# Substitutions in a minibinder against the ATP synthase epsilon chain

The target is the ATP synthase epsilon chain from Dadabacteria bacterium.

Target sequence: MTEISTLAEKLRLKIITPEKLVFDGEVEELVAPGQMGEFGVLPGHVPFLSVLFPGRLRFRTEESGENTLIIHGGLADVKDDTISILTDQSENPEEVDVSAAKKDAEAFQKELDELQDAEPSQREELDKKLRIARARAGE

Starting binder: DDADFREEFKAFARSMYEQLKRRLRRIESMSGSDDDEKEAAERQLREMMDFVRDMYQRIEGRDGDEDDDPDDDPDIFFIDDD

The two are predicted to dock like this:
Amino acid sequence: MTEISTLAEKLRLKIITPEKLVFDGEVEELVAPGQMGEFGVLPGHVPFLSVLFPGRLRFRTEESGENTLIIHGGLADVKDDTISILTDQSENPEEVDVSAAKKDAEAFQKELDELQDAEPSQREELDKKLRIARARAGE
Amino acid sequence: DDADFREEFKAFARSMYEQLKRRLRRIESMSGSDDDEKEAAERQLREMMDFVRDMYQRIEGRDGDEDDDPDDDPDIFFIDDD
């Protein structure tokens, strides 16, 4: 181990909600729930901007290894090895009631299956609730 | 404490909104792209801008909750371009 490559292998991650600064620190990588599926960010990533769907956000730090947060949607701006995430709410997966979340997901799915197509805004709201419940449930 | 955070959040949100607006202008000025890809990118950027505006308005206070922006109020969040 003769090369020092760690100097260029760090990202700065900032996660902020209207209520608080959730995280601000150095990370080795981030995986986020994008509109087209999960996407990853490593040091040297080109600038880009993405919508985040409700889901699980994962990032790795040198100090504590892998960390997971549940987010209720948001947006990610990647620039200059800095990731800025704006989300309206985040949750610690270890503090959620997984059993209740599974029941919620089943209920929201059923409600969505019974909804008529003539209600687009209601469908979008239910879909968001379903995604949040699945993120809480670990699904 | 909360007042300092709210000002920090507002500054963060304003900066992000301005970045989104600049990117939207760049995409709108590109004419040779696929129309479908350009429209999708524009729609996505507008959704992001709406998201930022909504969160800014939530922290600004509950009393200014109407989306029809009073154009004469300089403390109101960003003007929505049509």

All structures and effects here are computed rather than measured, with each effect drawn from a comparison of predicted interfaces.

## Round 1

Q: What follows from changing binder Phe9 to Leu, in helix 1?

A: Predicted binding is greatly reduced. Phe9 lies against target Ile16, Thr17, Pro18 and Leu86, and with leucine the binder can no longer be placed reliably. The smaller side chain probably cannot fill this largely nonpolar patch. The starting binder remains the working design.

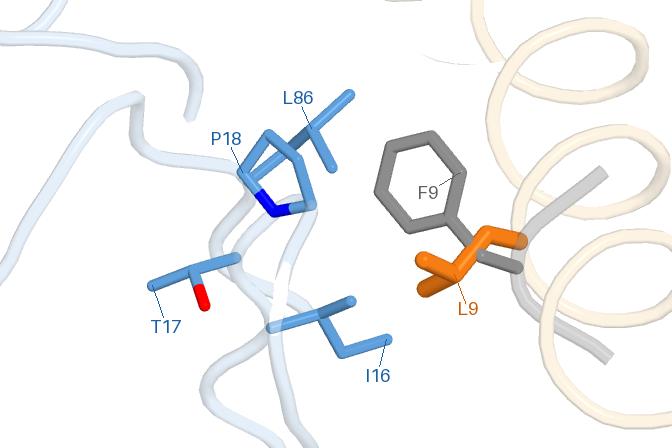
Phe9 to Leu, with the old side chain gray, the new one orange, and target Ile16, Thr17, Pro18 and Leu86 blue. Each close-up shows one of several predicted models, with close polar atoms joined by dashes; only those that persist from model to model count as bonds in the text.

## Round 2

Q: How does the binder fare with Arg23 to Lys, further along helix 1?

A: The substitution is predicted to be neutral and is not kept. Lysine still touches target Leu49 but loses arginine's salt bridge to target Asp77, suggesting that this bridge contributes little.

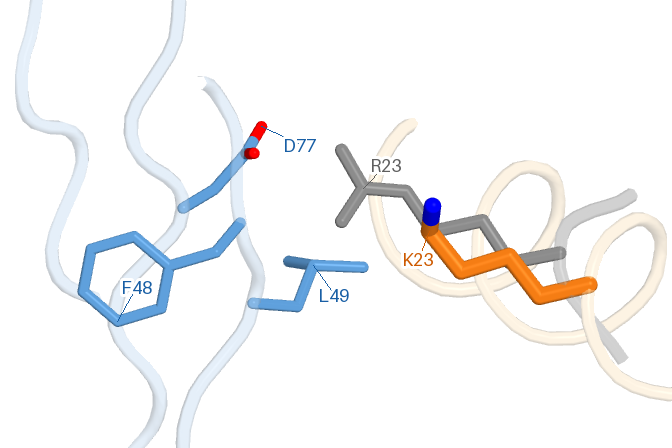
Arg23 to Lys beside target Phe48, Leu49 and Asp77.

## Round 3

Q: What is the effect of binder Phe5 to Glu, early in helix 1?

A: The predicted effect is strongly negative, so Phe5 stays. Its ring covers target Ile16 and the stretch from Pro18 to Leu21, whereas glutamate leaves the binder's placement uncertain. A carboxylate is costly to bury and probably cannot replace that packing.

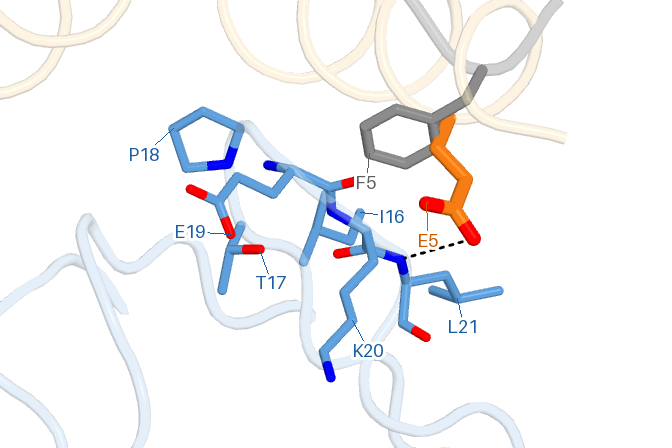
Phe5 to Glu with target Ile16 through Leu21.

## Round 4

Q: What happens when binder Arg23 to Glu reverses the charge at that position?

A: Computed binding goes up, and Glu23 joins the working design. Arginine's contacts with target Leu49 and Asp77 disappear, and glutamate makes no lasting contact in this structure. The salt bridge again looks dispensable, but the contacts do not explain the gain.

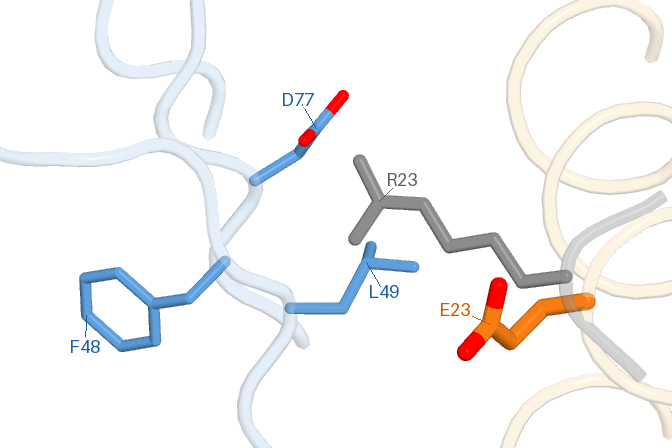
Arg23 to Glu near target Phe48, Leu49 and Asp77.

## Round 5

Q: What does adding a hydroxyl do, through binder Phe12 to Tyr in helix 1?

A: Predicted binding falls sharply, and Phe12 is retained. Phenylalanine rests on target Lys14, Ile16, Ser84 and Leu86, while tyrosine keeps only Ile16 and Leu86. Binder Glu8 also loses its salt bridge to target Lys14, and binder Phe51 and Val52 lose packing. The hydroxyl seems to disturb the seating of both helices.

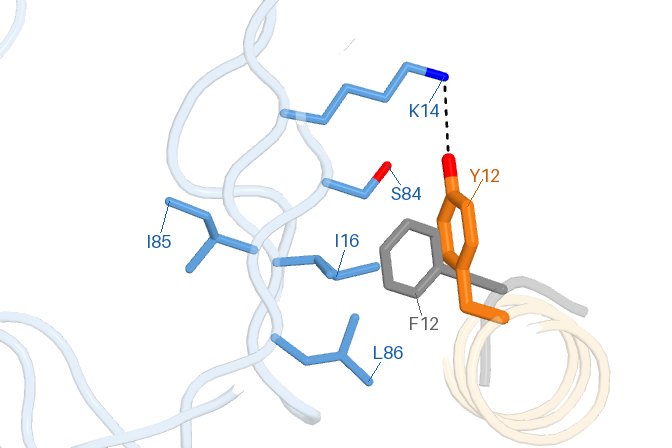
Phe12 to Tyr among target Lys14, Ile16, Ser84, Ile85 and Leu86.

## Round 6

Q: How does Asp69 to Glu, in a binder loop, affect the design?

A: Predicted binding is essentially unchanged, and Asp69 stays. Neither residue has a stable contact with the target, so a longer side chain of the same charge has little to alter.

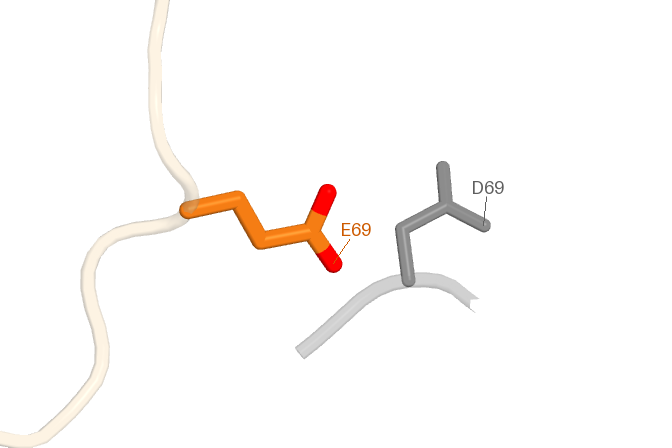
Asp69 to Glu, with the old binder overlaid on the new pose and no target residue near enough to draw.

## Round 7

Q: What comes of pairing binder Glu8 to Gln in helix 1 with Gln44 to Arg in helix 2?

A: The pair is predicted to be deleterious and is dropped. Uncharged Gln8 gives up the salt bridge to target Lys14. Binder Gln44 hydrogen-bonds to target Gln35 and touches target Val51, whereas arginine only grazes Gln35. Either loss could matter, and their effects cannot be separated.

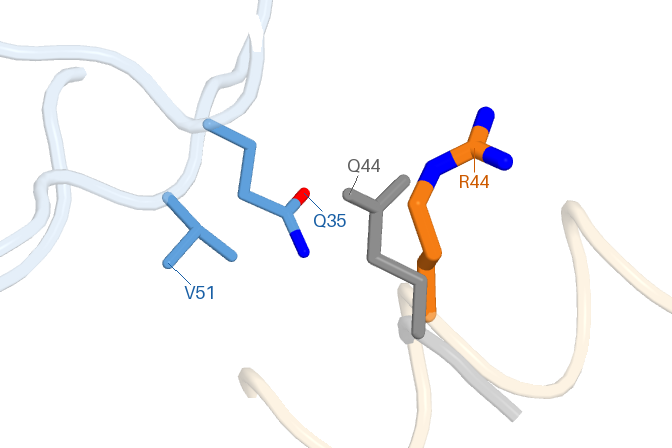
Gln44 to Arg beside target Gln35 and Val51.

## Round 8

Q: What is predicted for binder Ser15 to Asp, in helix 1?

A: The predicted effect is neutral, so Ser15 remains. Serine has no persistent partner, while aspartate forms a salt bridge with target Lys79 but also approaches target Asp77. Attraction and repulsion may roughly cancel.

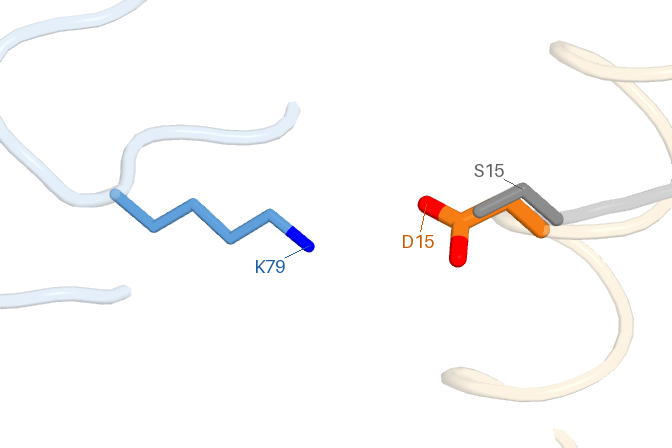
Ser15 to Asp next to target Lys79.

## Round 9

Q: How does the interface respond to binder Met48 to Ile, in helix 2?

A: Computed binding goes down steeply, and Met48 is kept. Methionine spans target Ser50, Val51 and Leu75, but isoleucine misses Ser50. Binder Phe12 also loses target Lys14, and binder Phe51 loses target Thr87. A shorter, branched side chain probably follows this surface less well than flexible methionine.

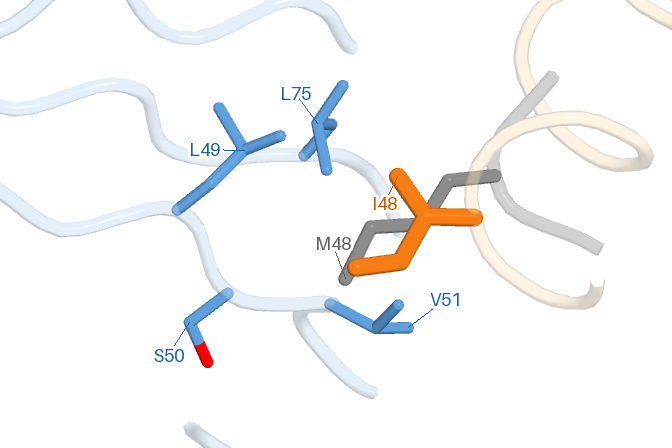
Met48 to Ile against target Leu49, Ser50, Val51 and Leu75.

## Round 10

Q: What does binder Gln19 to Arg do in helix 1?

A: It is predicted to be beneficial, and Arg19 is carried forward. Glutamine touches target Leu49 and hydrogen-bonds to target Asp77. Arginine keeps the Leu49 contact, lies along target Asp77 and Lys79, and forms a salt bridge with Asp77. The charge pairing and added packing apparently outweigh the nearby positive charge of Lys79.

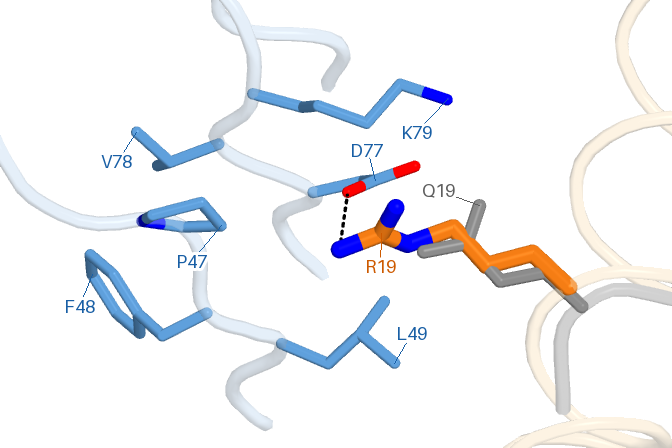
Gln19 to Arg with target residues including Leu49, Asp77 and Lys79.

## Round 11

Q: What results from binder Leu20 to Phe, at the next position?

A: Computed binding stays about level, and Leu20 remains. The ring preserves leucine's contact with target Leu49 and also reaches target Leu75. There seems to be room for it, but extra contact brings no clear benefit.

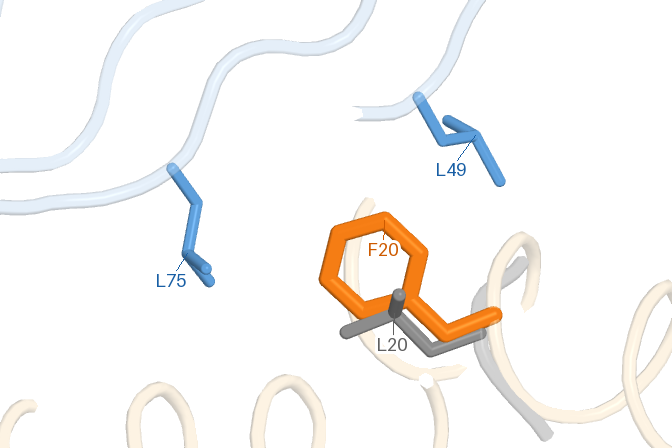
Leu20 to Phe beside target Leu49 and Leu75.

## Round 12

Q: How does a different ring fare, with binder Phe12 to His?

A: This is predicted to be highly deleterious and is set aside. In the working design, Phe12 fits against target Lys14, Ile16, Ser84, Ile85 and Leu86. Histidine merely brushes Lys14 and Ser84, probably because its smaller, more polar ring suits this strand surface poorly.

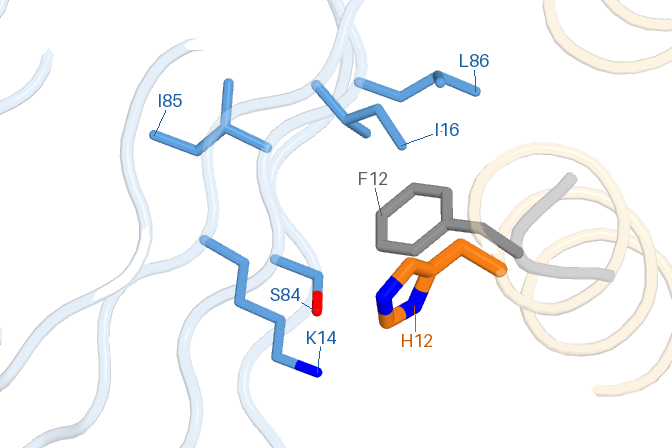
Phe12 to His among target Lys14, Ile16, Ser84, Ile85 and Leu86.

## Round 13

Q: What is the joint effect of binder Asp1 to Ser at the N-terminus and Ile59 to Val in helix 2?

A: Predicted binding is improved, and both substitutions enter the working design. Position 1 has no steady partner before or after. Valine settles against target Pro18, which isoleucine only skims, although binder Phe12 loses target Leu86. Binder Glu8 also no longer sits near the like charge of target Asp24. A closer fit at Pro18 is a plausible cause, but neither substitution is tested alone.

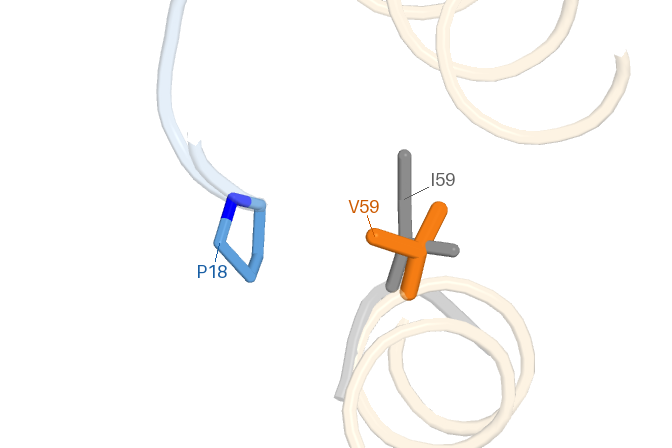
Ile59 to Val next to target Pro18.

## Round 14

Q: What happens with binder Met55 to Phe, in helix 2?

A: The predicted effect is large and negative, so Met55 stays. Methionine contacts target Pro18, Leu86 and Asp88. The ring leaves Asp88 and extends to target Ile16, Thr17 and Thr87. Meanwhile, binder Phe5 loses target Ile16, and binder Phe9 loses target Thr17 and Pro18. The new ring appears to compete for surface that helix 1 already covers.

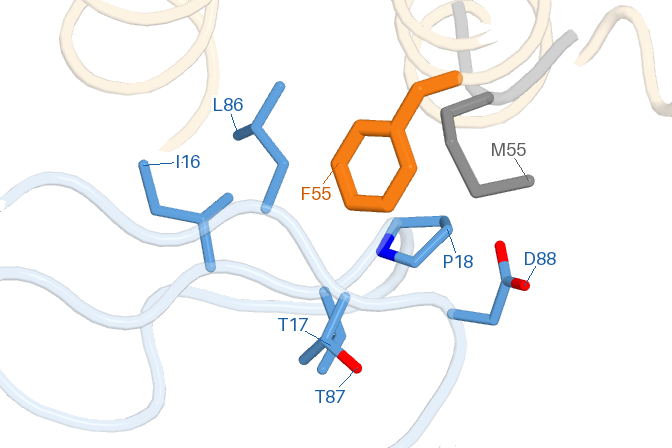
Met55 to Phe with target Ile16 through Pro18 and Leu86 through Asp88.

## Round 15

Q: How does binder Ala13 to Leu, in helix 1, change the prediction?

A: Computed binding goes down, and Ala13 is retained. Unlike alanine, leucine reaches target Leu86. However, binder Glu8 and Phe12 both lose target Lys14, and binder Met16 loses target Ser84. Despite some new contacts elsewhere, the added bulk may shift the helix into a poorer position.

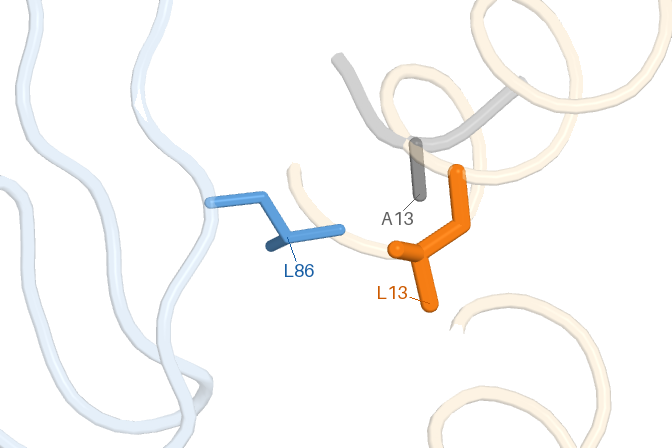
Ala13 to Leu beside target Leu86.

## Round 16

Q: What does binder Phe12 to Tyr do now that the working design also carries Ser1, Arg19 and Val59?

A: Predicted binding is reduced, though less severely than in round 5, and Phe12 stays. Tyrosine keeps target Lys14, Ile16 and Ser84 and adds a hydrogen bond to Ser84, but loses target Ile85. The bond apparently does not repay the cost of accommodating the hydroxyl.

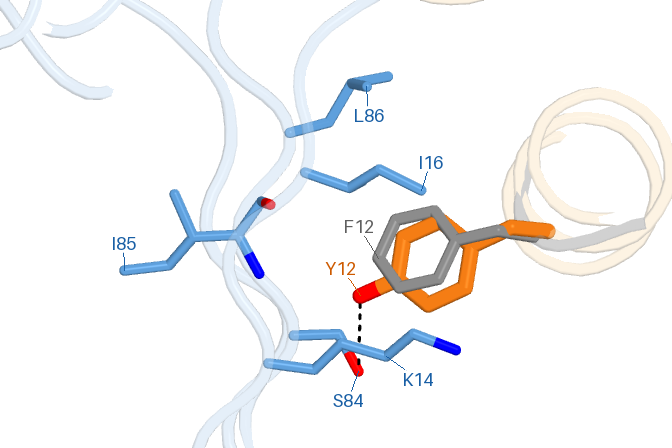
Phe12 to Tyr with target Lys14, Ile16, Ser84, Ile85 and Leu86.

## Round 17

Q: What follows from combining binder Met48 to Phe and Met55 to Ser, both in helix 2?

A: Together they are predicted to be strongly deleterious, and neither is kept. Binder Phe48 adds target Leu49 to methionine's contacts, while Ser55 keeps target Leu86 but gives up Pro18 and Asp88. Binder Gln44 also loses its hydrogen bond to target Gln35. A gap at position 55, crowding at position 48, or both could be responsible.

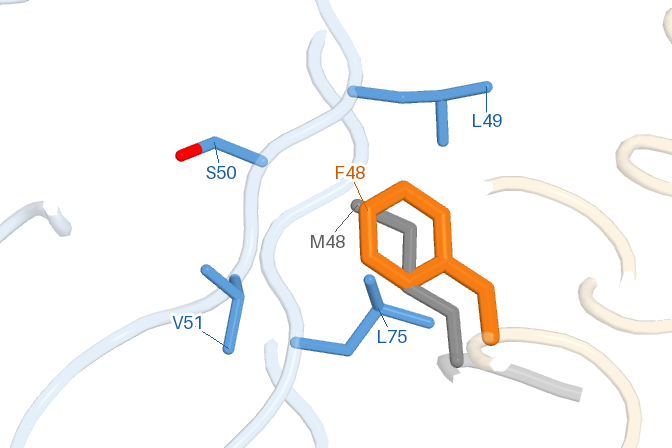
Met48 to Phe against target Leu49, Ser50, Val51 and Leu75.

## Round 18

Q: How do binder Phe9 to Leu and Met55 to Phe behave together?

A: Computed binding drops a long way, and the working design stands. Leu9 retains only target Ile16, while Phe55 covers target Ile16, Thr17, Pro18 and Leu86, the former partners of Phe9. Binder Phe5 loses target Ile16, Pro18 and Glu19. Each substitution is also very unfavorable alone, and a ring supplied from helix 2 seems unable to replace the one on helix 1.

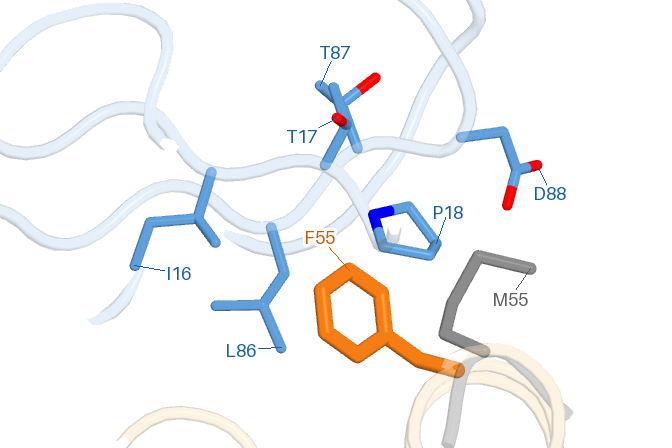
Met55 to Phe near target Ile16, Thr17, Pro18, Leu86, Thr87 and Asp88.

## The final design

The best design carries Asp1 to Ser, Gln19 to Arg, Arg23 to Glu and Ile59 to Val. Its predicted binding is greatly improved over the start, and its interface is modelled with confidence.

Final binder: SDADFREEFKAFARSMYERLKRELRRIESMSGSDDDEKEAAERQLREMMDFVRDMYQRVEGRDGDEDDDPDDDPDIFFIDDD

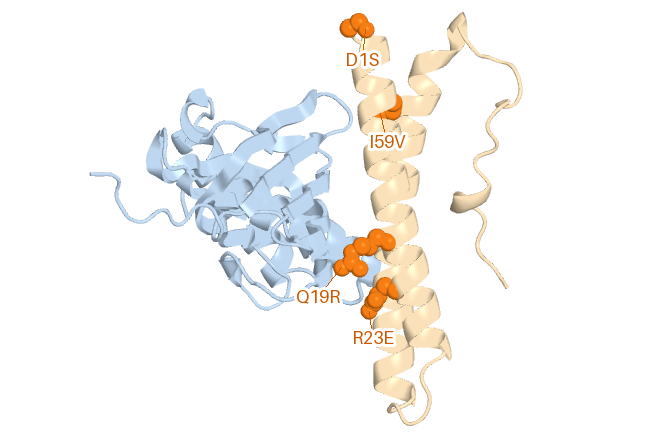
The whole final complex, with the target pale blue, the binder pale orange, and side chains that differ from the start as orange spheres.

## What this target wants from a binder

The predictions favor phenylalanine at binder positions 5, 9 and 12, forming a hydrophobic ridge around target Ile16 that reaches Pro18 and the strand from Ser84 to Leu86. On helix 2, they favor flexible methionines at position 48, against target Val51 and Leu75, and at position 55, against target Pro18 and Leu86. Binder Met16, Phe51 and Val52 complete the modelled core, although they are never varied.

Around that core, the predictions favor binder Arg19 paired with target Asp77, and glutamate over arginine or lysine at position 23, which touches target Leu49 in the final model. Binder Val59, against target Pro18, is favored jointly with Ser1. Binder Glu8 and Gln44, which engage target Lys14 and Gln35, are likewise supported only as a pair. Position 20 accepts leucine or phenylalanine.

The predictions argue against smaller or more polar replacements for the helix 1 rings, isoleucine at position 48, leucine at position 13 and phenylalanine at position 55. A new contact is no guarantee of better predicted binding, especially when it displaces packing already in place.